A lone tyrosine sits on a strand at the binding site of the N-terminal domain of a Kibdelosporangium resolvase, in a stretch of nonpolar side chains flanked by charged helices. The binder is an 81-residue minibinder that meets this surface with its second and third helices. All structures and outcomes here are computed predictions, not measurements.

Target sequence: MSAHQENSRSQRDKPRPTGESSQLPPRVLYGYVRVAQGDRERAAALKTDLMAFCQTYGYMIGTVFSDFGVEDSDVARPGFSSLLDVCRLVGSYGVVVPSRTHLSAHEETLAVLLRQIRRTGAKLIAIDEFEASLNGATSTALDDTEEDSHRDDAPC

Starting binder sequence: SLREEFEELMREMKKFLPGLPPEIADDFRDFIKNIRDWFDEFEAAGEDPEAALEFIIMIARFTFRAFQRYGNSYRRYYGKQ

Folding the sequences together gives this model.
């Protein structure tokens, strides 16, 4: 019953939507990276990863904001503040980062930064989590045929 | 027209580009290229792209303004100290 086949084959409503209606604006992501002071090569590599993600999944990359030499526990960050500025001004778009730990490995600071993003209305995409979720849906053996109805954990 | 507004905005952004610190300038140049590619793709789609094109122009304007602030803050925060 799970909607085996939708009626419109050409619009396979899928998890990787990219403005399915050609009249709608593209979905924009803004990136954020944080690297050691002066580490332009690592910043460029991370930005390449974010841009490749956006191309693969049909997002438009707005830009990538960078912070250099800020510590995990720092909340006041120039690049991150600029990110929040665009999040407030541009409706319904998201933020993309390599991973949540990239924002901060300090748990309390991470919670603060995530709340600041959430208060703007923007969504957060962490690439590692996004891709892991897709692998669980399309990969080989995570038993996408799934749940042989073992009964073991009567899934909630 | 929306194409003319976009081209004018692109020219303004390109004039601003040389004033940015190198680390940020590459990001702005990539933004300029990416947003132009999106504008051209939606314009060529031919269906009724005007809402998407207006949104793309808005993104460019806000991102440009953000870069103006960011360039100043970056220079003050890192280049001066």
């Amino acid at each position: 019953m799970s909607a085996h086949q939708e009626n419109s084959r050409s619009q396979r409503d899928k998890p990787r939507p990219t403005g399915e209606s050609s009249q709608l604006p593209p979905r924009v992501l803004y990136g954020y990276v944080r690297v050691a002071q002066g580490d332009r090569e690592r910043a460029a590599a991370l930005k390449t990863d974010l841009m490749a993600f956006c191309q693969t999944y049909g997002y438009m990359i707005g830009t990538v904001f960078s912070d250099f030499g800020v510590e995990d526990s720092d909340v006041a960050r120039p690049g991150f503040s600029s990110l929040l500025d665009v999040c407030r001004l541009v409706g319904s778009y998201g933020v993309v980062v390599p991973s949540r730990t990239h924002l901060s490995a300090h748990e309390e600071t991470l919670a603060v930064l995530l709340r600041q993003i959430r208060r703007t209305g923007a969504k957060l995409i962490a690439i590692d989590e996004f891709e892991a979720s897709l692998n669980g849906a399309t990969s080989t053996a995570l038993d996408d045929t799934e749940e042989d109805s073992h009964r073991d954990d009567a899934p909630c | 027209s929306l194409r003319e507004e976009f081209e004018e905005l692109m020219r303004e952004m390109k004039k601003f580009l040389p004033g940015l610190p190198p680390e940020i300038a590459d990001d702005f140049r990539d933004f300029i290229k990416n947003i132009r590619d999106w504008f051209d793709e939606f314009e060529a789609a031919g269906e009724d792209p005007e809402a998407a094109l207006e949104f793309i122009i808005m993104i460019a304007r806000f991102t440009f303004r953000a870069f103006q602030r960011y360039g100043n803050s970056y220079r003050r925060y890192y280049g001066k100290q």

Each candidate is made from, and compared with, the best design so far, called the reference.

## Candidate 1: Y70H

Y70H appears to improve predicted binding greatly. On binder helix 3, Y70 lies against target F65 and G79 and hydrogen-bonds to the backbone of S66. H70 instead meets target S81 and S82, bonding to the S81 backbone and to D85. A compact ring that can both donate and accept hydrogen bonds plausibly suits this polar helix, though the whole pose also shifts. This becomes the reference.

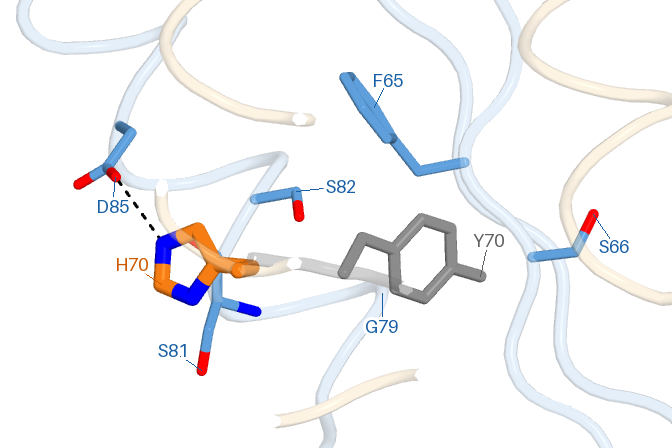
Y70H near target F65, S66, S81, S82 and D85, with the old side chain in gray, the new one in orange and target residues in blue. Throughout, dashed lines are the polar contacts of just the one model drawn; the text follows the consensus of the predictions, so the two can differ.

## Candidate 2: D26E and A45L

In the D26E and A45L variant, the binder's predicted hold is about unchanged. Both sites are on helix 2. E26 keeps the salt bridge that D26 makes with target R40, suggesting that either acid can reach it, and position 45 has no steady target contact before or after. Neither replacement is kept.

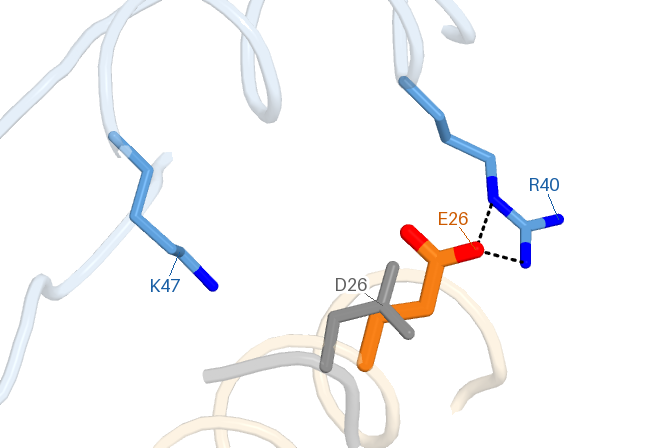
D26E beside target R40 and K47.

## Candidate 3: D27N and F55I

Per the model, D27N with F55I probably lowers affinity. On helix 2, neutral N27 still hydrogen-bonds to target S66, but the salt bridge from D27 to target K47 becomes only a hydrogen bond. On helix 3, I55 keeps target P25 and loses V28. Lost charge or reduced packing could each be responsible, and both replacements are dropped.

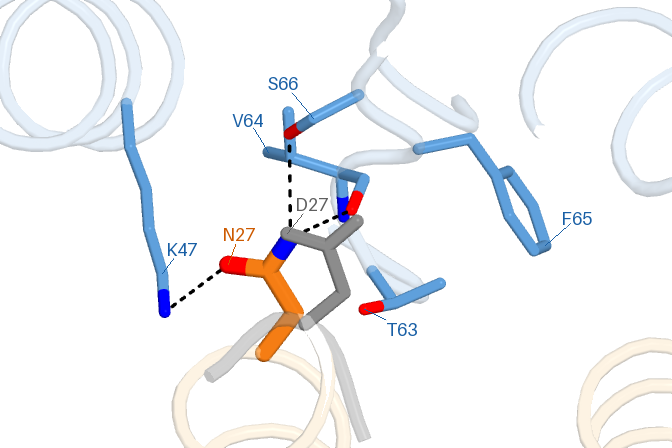
D27N with target K47, T63, V64, F65 and S66.

## Candidate 4: W38Q

With W38Q, the binder likely ranks above the reference in predicted binding. W38, on helix 2, rests against target M60. Q38 keeps that contact and adds a hydrogen bond to the backbone of target I61, as does binder N34 nearby. The flexible amide may suit the exposed backbone of this loop better than a bulky ring does. This is the new reference, carrying Y70H and W38Q.

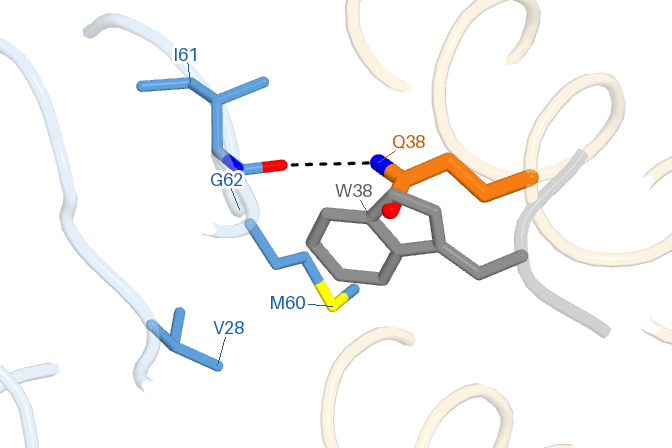
W38Q with target V28, M60, I61 and G62.

## Candidate 5: E23R and Y74R

E23R with Y74R appears to impair predicted binding severely. On helix 2, E23 touches target R40 and F68, while R23 keeps only F68, perhaps repelled by the like charge of R40. On helix 3, Y74 covers target P78 and G79 and hydrogen-bonds to S82, whereas R74 finds no steady partner. Binder H70 also loses its bond to target D85. The two effects cannot be separated, and the reference stands.

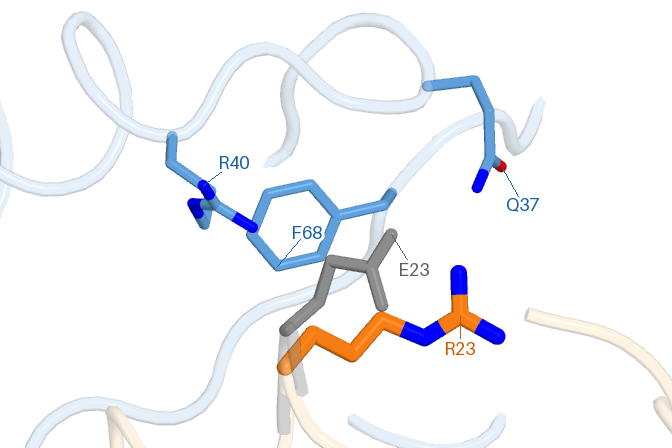
E23R near target Q37, R40 and F68.

## Candidate 6: F55L

In the F55L variant, the modelled hold on the target is weaker. Binder F55 spans target P25, P26, V28 and M60, but L55 reaches only P25, as isoleucine did earlier. This nonpolar patch seems to need the breadth of an aromatic ring, so F55 stays.

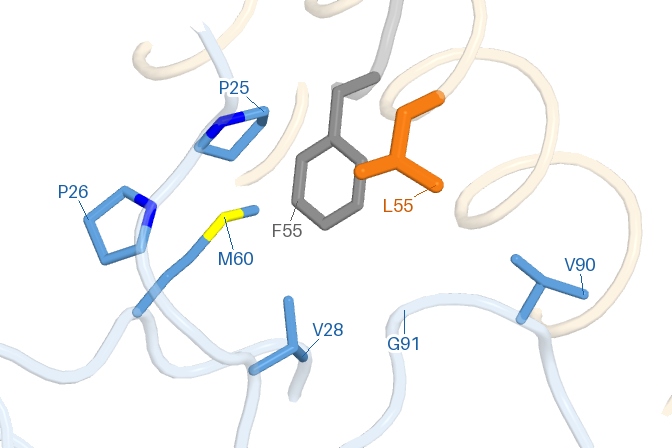
F55L against target P25, P26, V28, M60, V90 and G91.

## Candidate 7: Q38M

Per the model, Q38M probably reduces affinity. Binder M38 still touches target M60, but cannot make the hydrogen bond from Q38 to the I61 backbone. Glutamine now outranks both methionine and tryptophan, which points to its polar tip as the useful feature. Binder Y78 also loses contacts farther away, which may contribute. Q38 is retained.

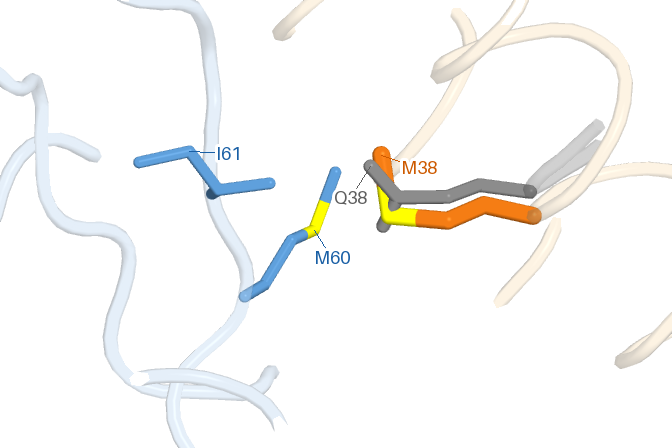
Q38M beside target M60 and I61.

## Candidate 8: D30L and Y78F

With D30L and Y78F, predicted binding likely falls far below that of the reference. On helix 2, L30 trades the salt bridge between D30 and target K47 for nonpolar contact with M51 and V64. On helix 3, Y78 hydrogen-bonds to target D67 and the F68 backbone while lying against both residues and P78. Lacking the hydroxyl, F78 only grazes P78. Either lost polar anchor could explain the drop, and neither replacement is kept.

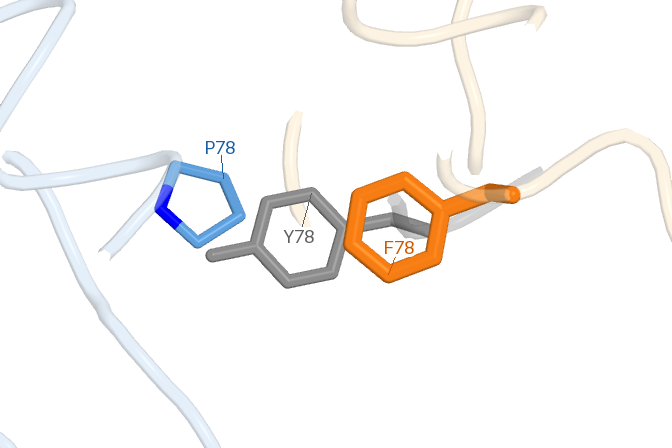
Y78F near target P78, with the old binder laid onto the new pose.

## Candidate 9: I59R

I59R appears to have little effect on predicted binding. On helix 3, I59 touches target M60 and V90, while R59 lies against V28, perhaps using the nonpolar stem of its side chain. Binder T63 loses its contact and hydrogen bond with target Y30 but gains V86. These exchanges may roughly cancel, and the reference keeps I59.

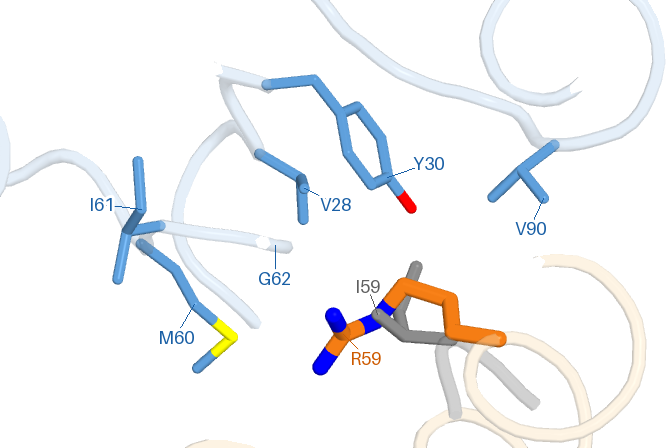
I59R among target V28, Y30, M60, I61, G62 and V90.

## Candidate 10: T63M

In the T63M variant, the computed hold is much weaker. Binder T63, on helix 3, sits against target Y30 and target T63 and hydrogen-bonds to Y30. M63 keeps both neighbours and reaches target V86, but the bond disappears and the pose shifts. The longer side chain may push the binder out of position. The replacement is dropped.

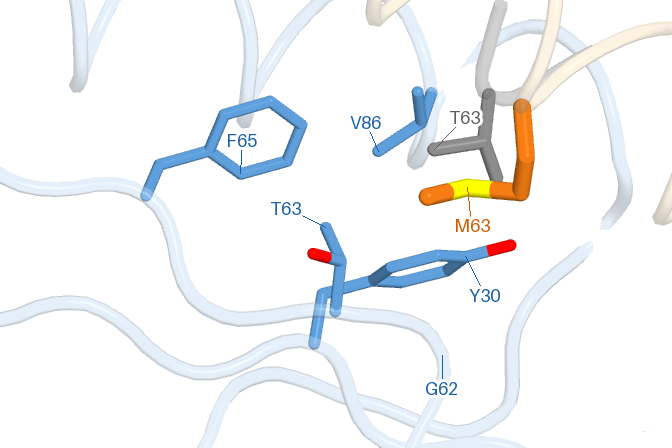
T63M with target Y30, G62, T63, F65 and V86.

## Candidate 11: F62L and H70Y

Per the model, F62L with H70Y probably lowers affinity. On helix 3, L62 touches target L89 and V90 just as F62 does. Restored Y70 turns back toward target F65 and the S66 backbone, giving up the hydrogen bond from H70 to target D85. The contacts make position 70 the likelier cause, although this pair cannot establish that. The reference is unchanged.

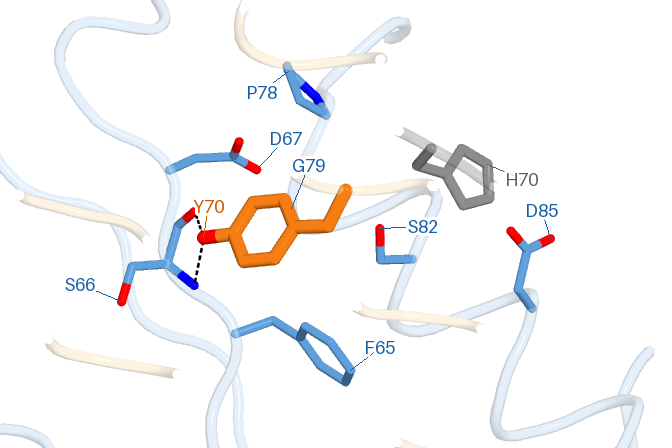
H70Y with target F65, S66, D67, P78, G79, S82 and D85.

## Candidate 12: T63L

With T63L, the binder likely ranks far below the reference in predicted affinity. L63 adds contact with target G62 and V86 but, like methionine, cannot hydrogen-bond to Y30. The I59R candidate loses that bond at little predicted cost, so bulk probably matters here too: both larger side chains touch more of the target and fare much worse. Binder T63 stays.

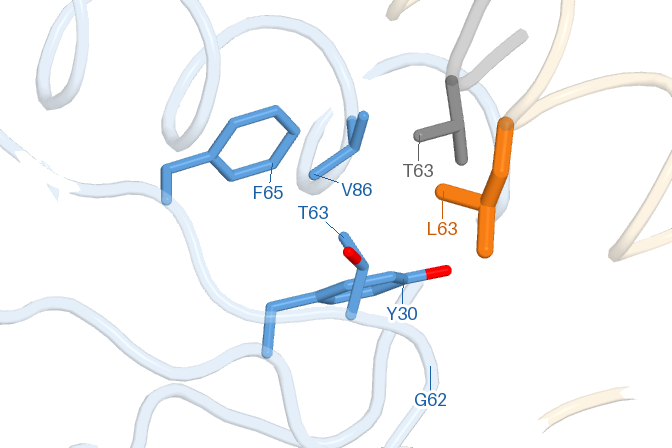
T63L with target Y30, G62, T63, F65 and V86.

## Candidate 13: H70Y

H70Y alone appears to impair predicted binding. Y70 again exchanges target S81 and D85 for F65, P78, G79 and the S66 backbone. Binder Y74 loses its contact with target G79 and its bond to S82, suggesting that the two tyrosines compete for one surface. This replacement could by itself account for the decline in candidate 11. H70 is retained.

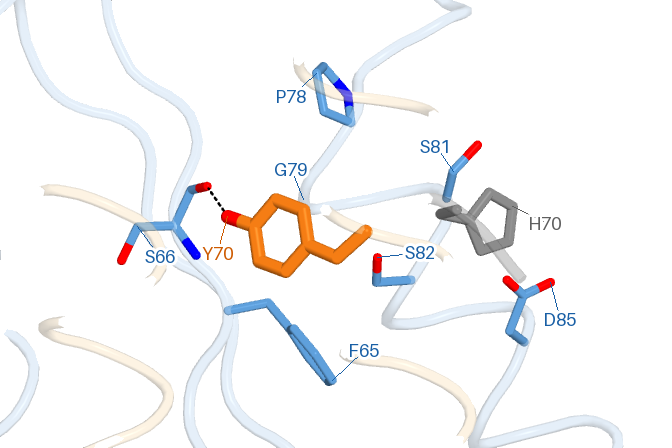
H70Y with target F65, S66, P78, G79, S81, S82 and D85.

## Candidate 14: F67M and Y78W

In the F67M and Y78W variant, the predicted hold is weaker. On helix 3, M67 keeps the contact F67 makes with target F65 and adds target T63. W78 retains only target P78, losing the tyrosine's hydrogen bonds to D67 and the F68 backbone. This again suggests a role for the hydroxyl, though neither replacement at position 78 is tested alone. The pair is dropped.

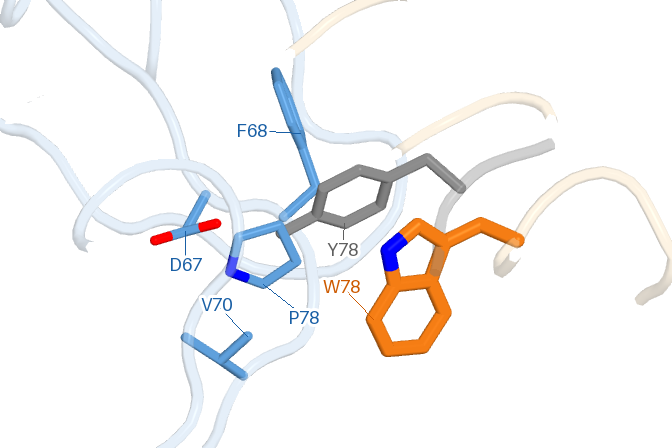
Y78W near target D67, F68, V70 and P78.

## Candidate 15: I59A and F62L

Per the model, I59A with F62L probably weakens affinity. Binder A59 loses target M60 and V90 and scarcely reaches Y30, while L62 keeps L89 but loses V90. Shrinking two neighbouring side chains on helix 3 may leave this nonpolar patch underfilled. Neither is carried forward.

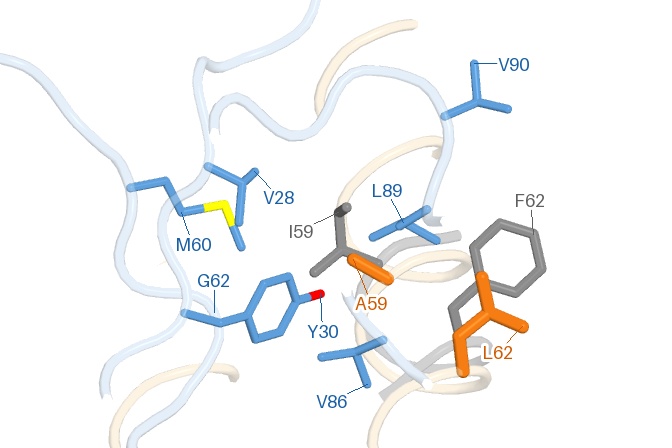
F62L and I59A with target V28, Y30, M60, G62, V86, L89 and V90.

## Candidate 16: N34I and F67Y

With N34I and F67Y, the binder likely ranks above the reference in predicted binding. On helix 2, I34 exchanges the hydrogen bond from N34 to the target I61 backbone for nonpolar contact with M51 and I61. On helix 3, Y67 keeps its ring against target F65 and gains both contact and a hydrogen bond with target T63. Either may help, and both are kept.

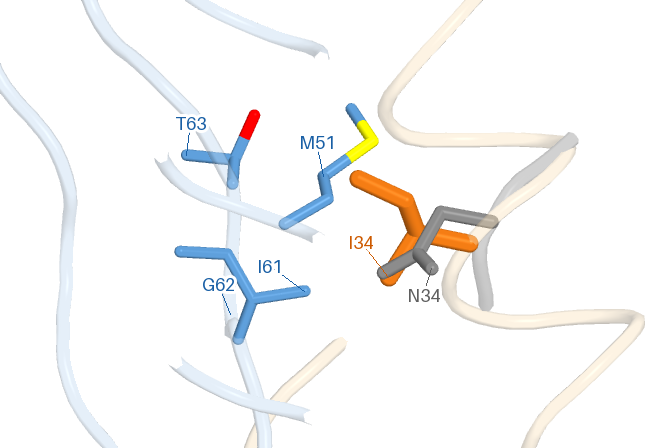
N34I with target M51, I61, G62 and T63.

## What the predictions favor

The best design overall is candidate 16, which carries N34I, W38Q, F67Y and Y70H and is predicted to bind far better than the start, with a confidently modelled interface.

Final binder sequence: SLREEFEELMREMKKFLPGLPPEIADDFRDFIKIIRDQFDEFEAAGEDPEAALEFIIMIARFTFRAYQRHGNSYRRYYGKQ

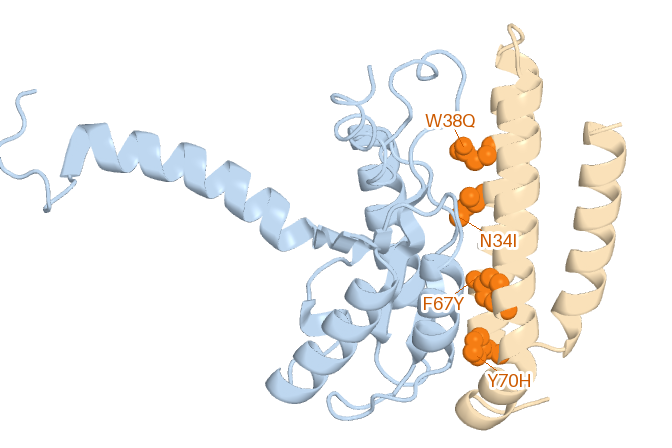
The whole final complex, with the target in pale blue, the binder in pale orange and side chains that differ from the start as orange spheres.

On binder helix 2, the predictions favor acids at 23, 26, 27 and 30, facing target R40 and K47, although these are only varied alongside other replacements. Glutamine is preferred at 38 beside target M60, even though its backbone hydrogen bond is absent from the final model. Isoleucine at 34, against target M51 and I61, is favored together with tyrosine at 67, against target T63 and F65.

On helix 3, the best-supported choices are a broad aromatic ring at 55 over target P25 and V28, a small threonine at 63 beside target Y30, and histidine at 70 facing target S81, S82 and D85. Paired replacements also support tyrosines at 74 and 78, whose rings meet target P78 and whose hydroxyls can bond to S82 and D67, respectively.

The predictions disfavor bulky nonpolar residues at binder position 63, leucine at 55, tyrosine at 70 and shrinking 59 and 62 together. Removing the acids or those tyrosine hydroxyls also looks risky. Touching more of this target is not enough, and the favored side chains match both the space and the polar groups available.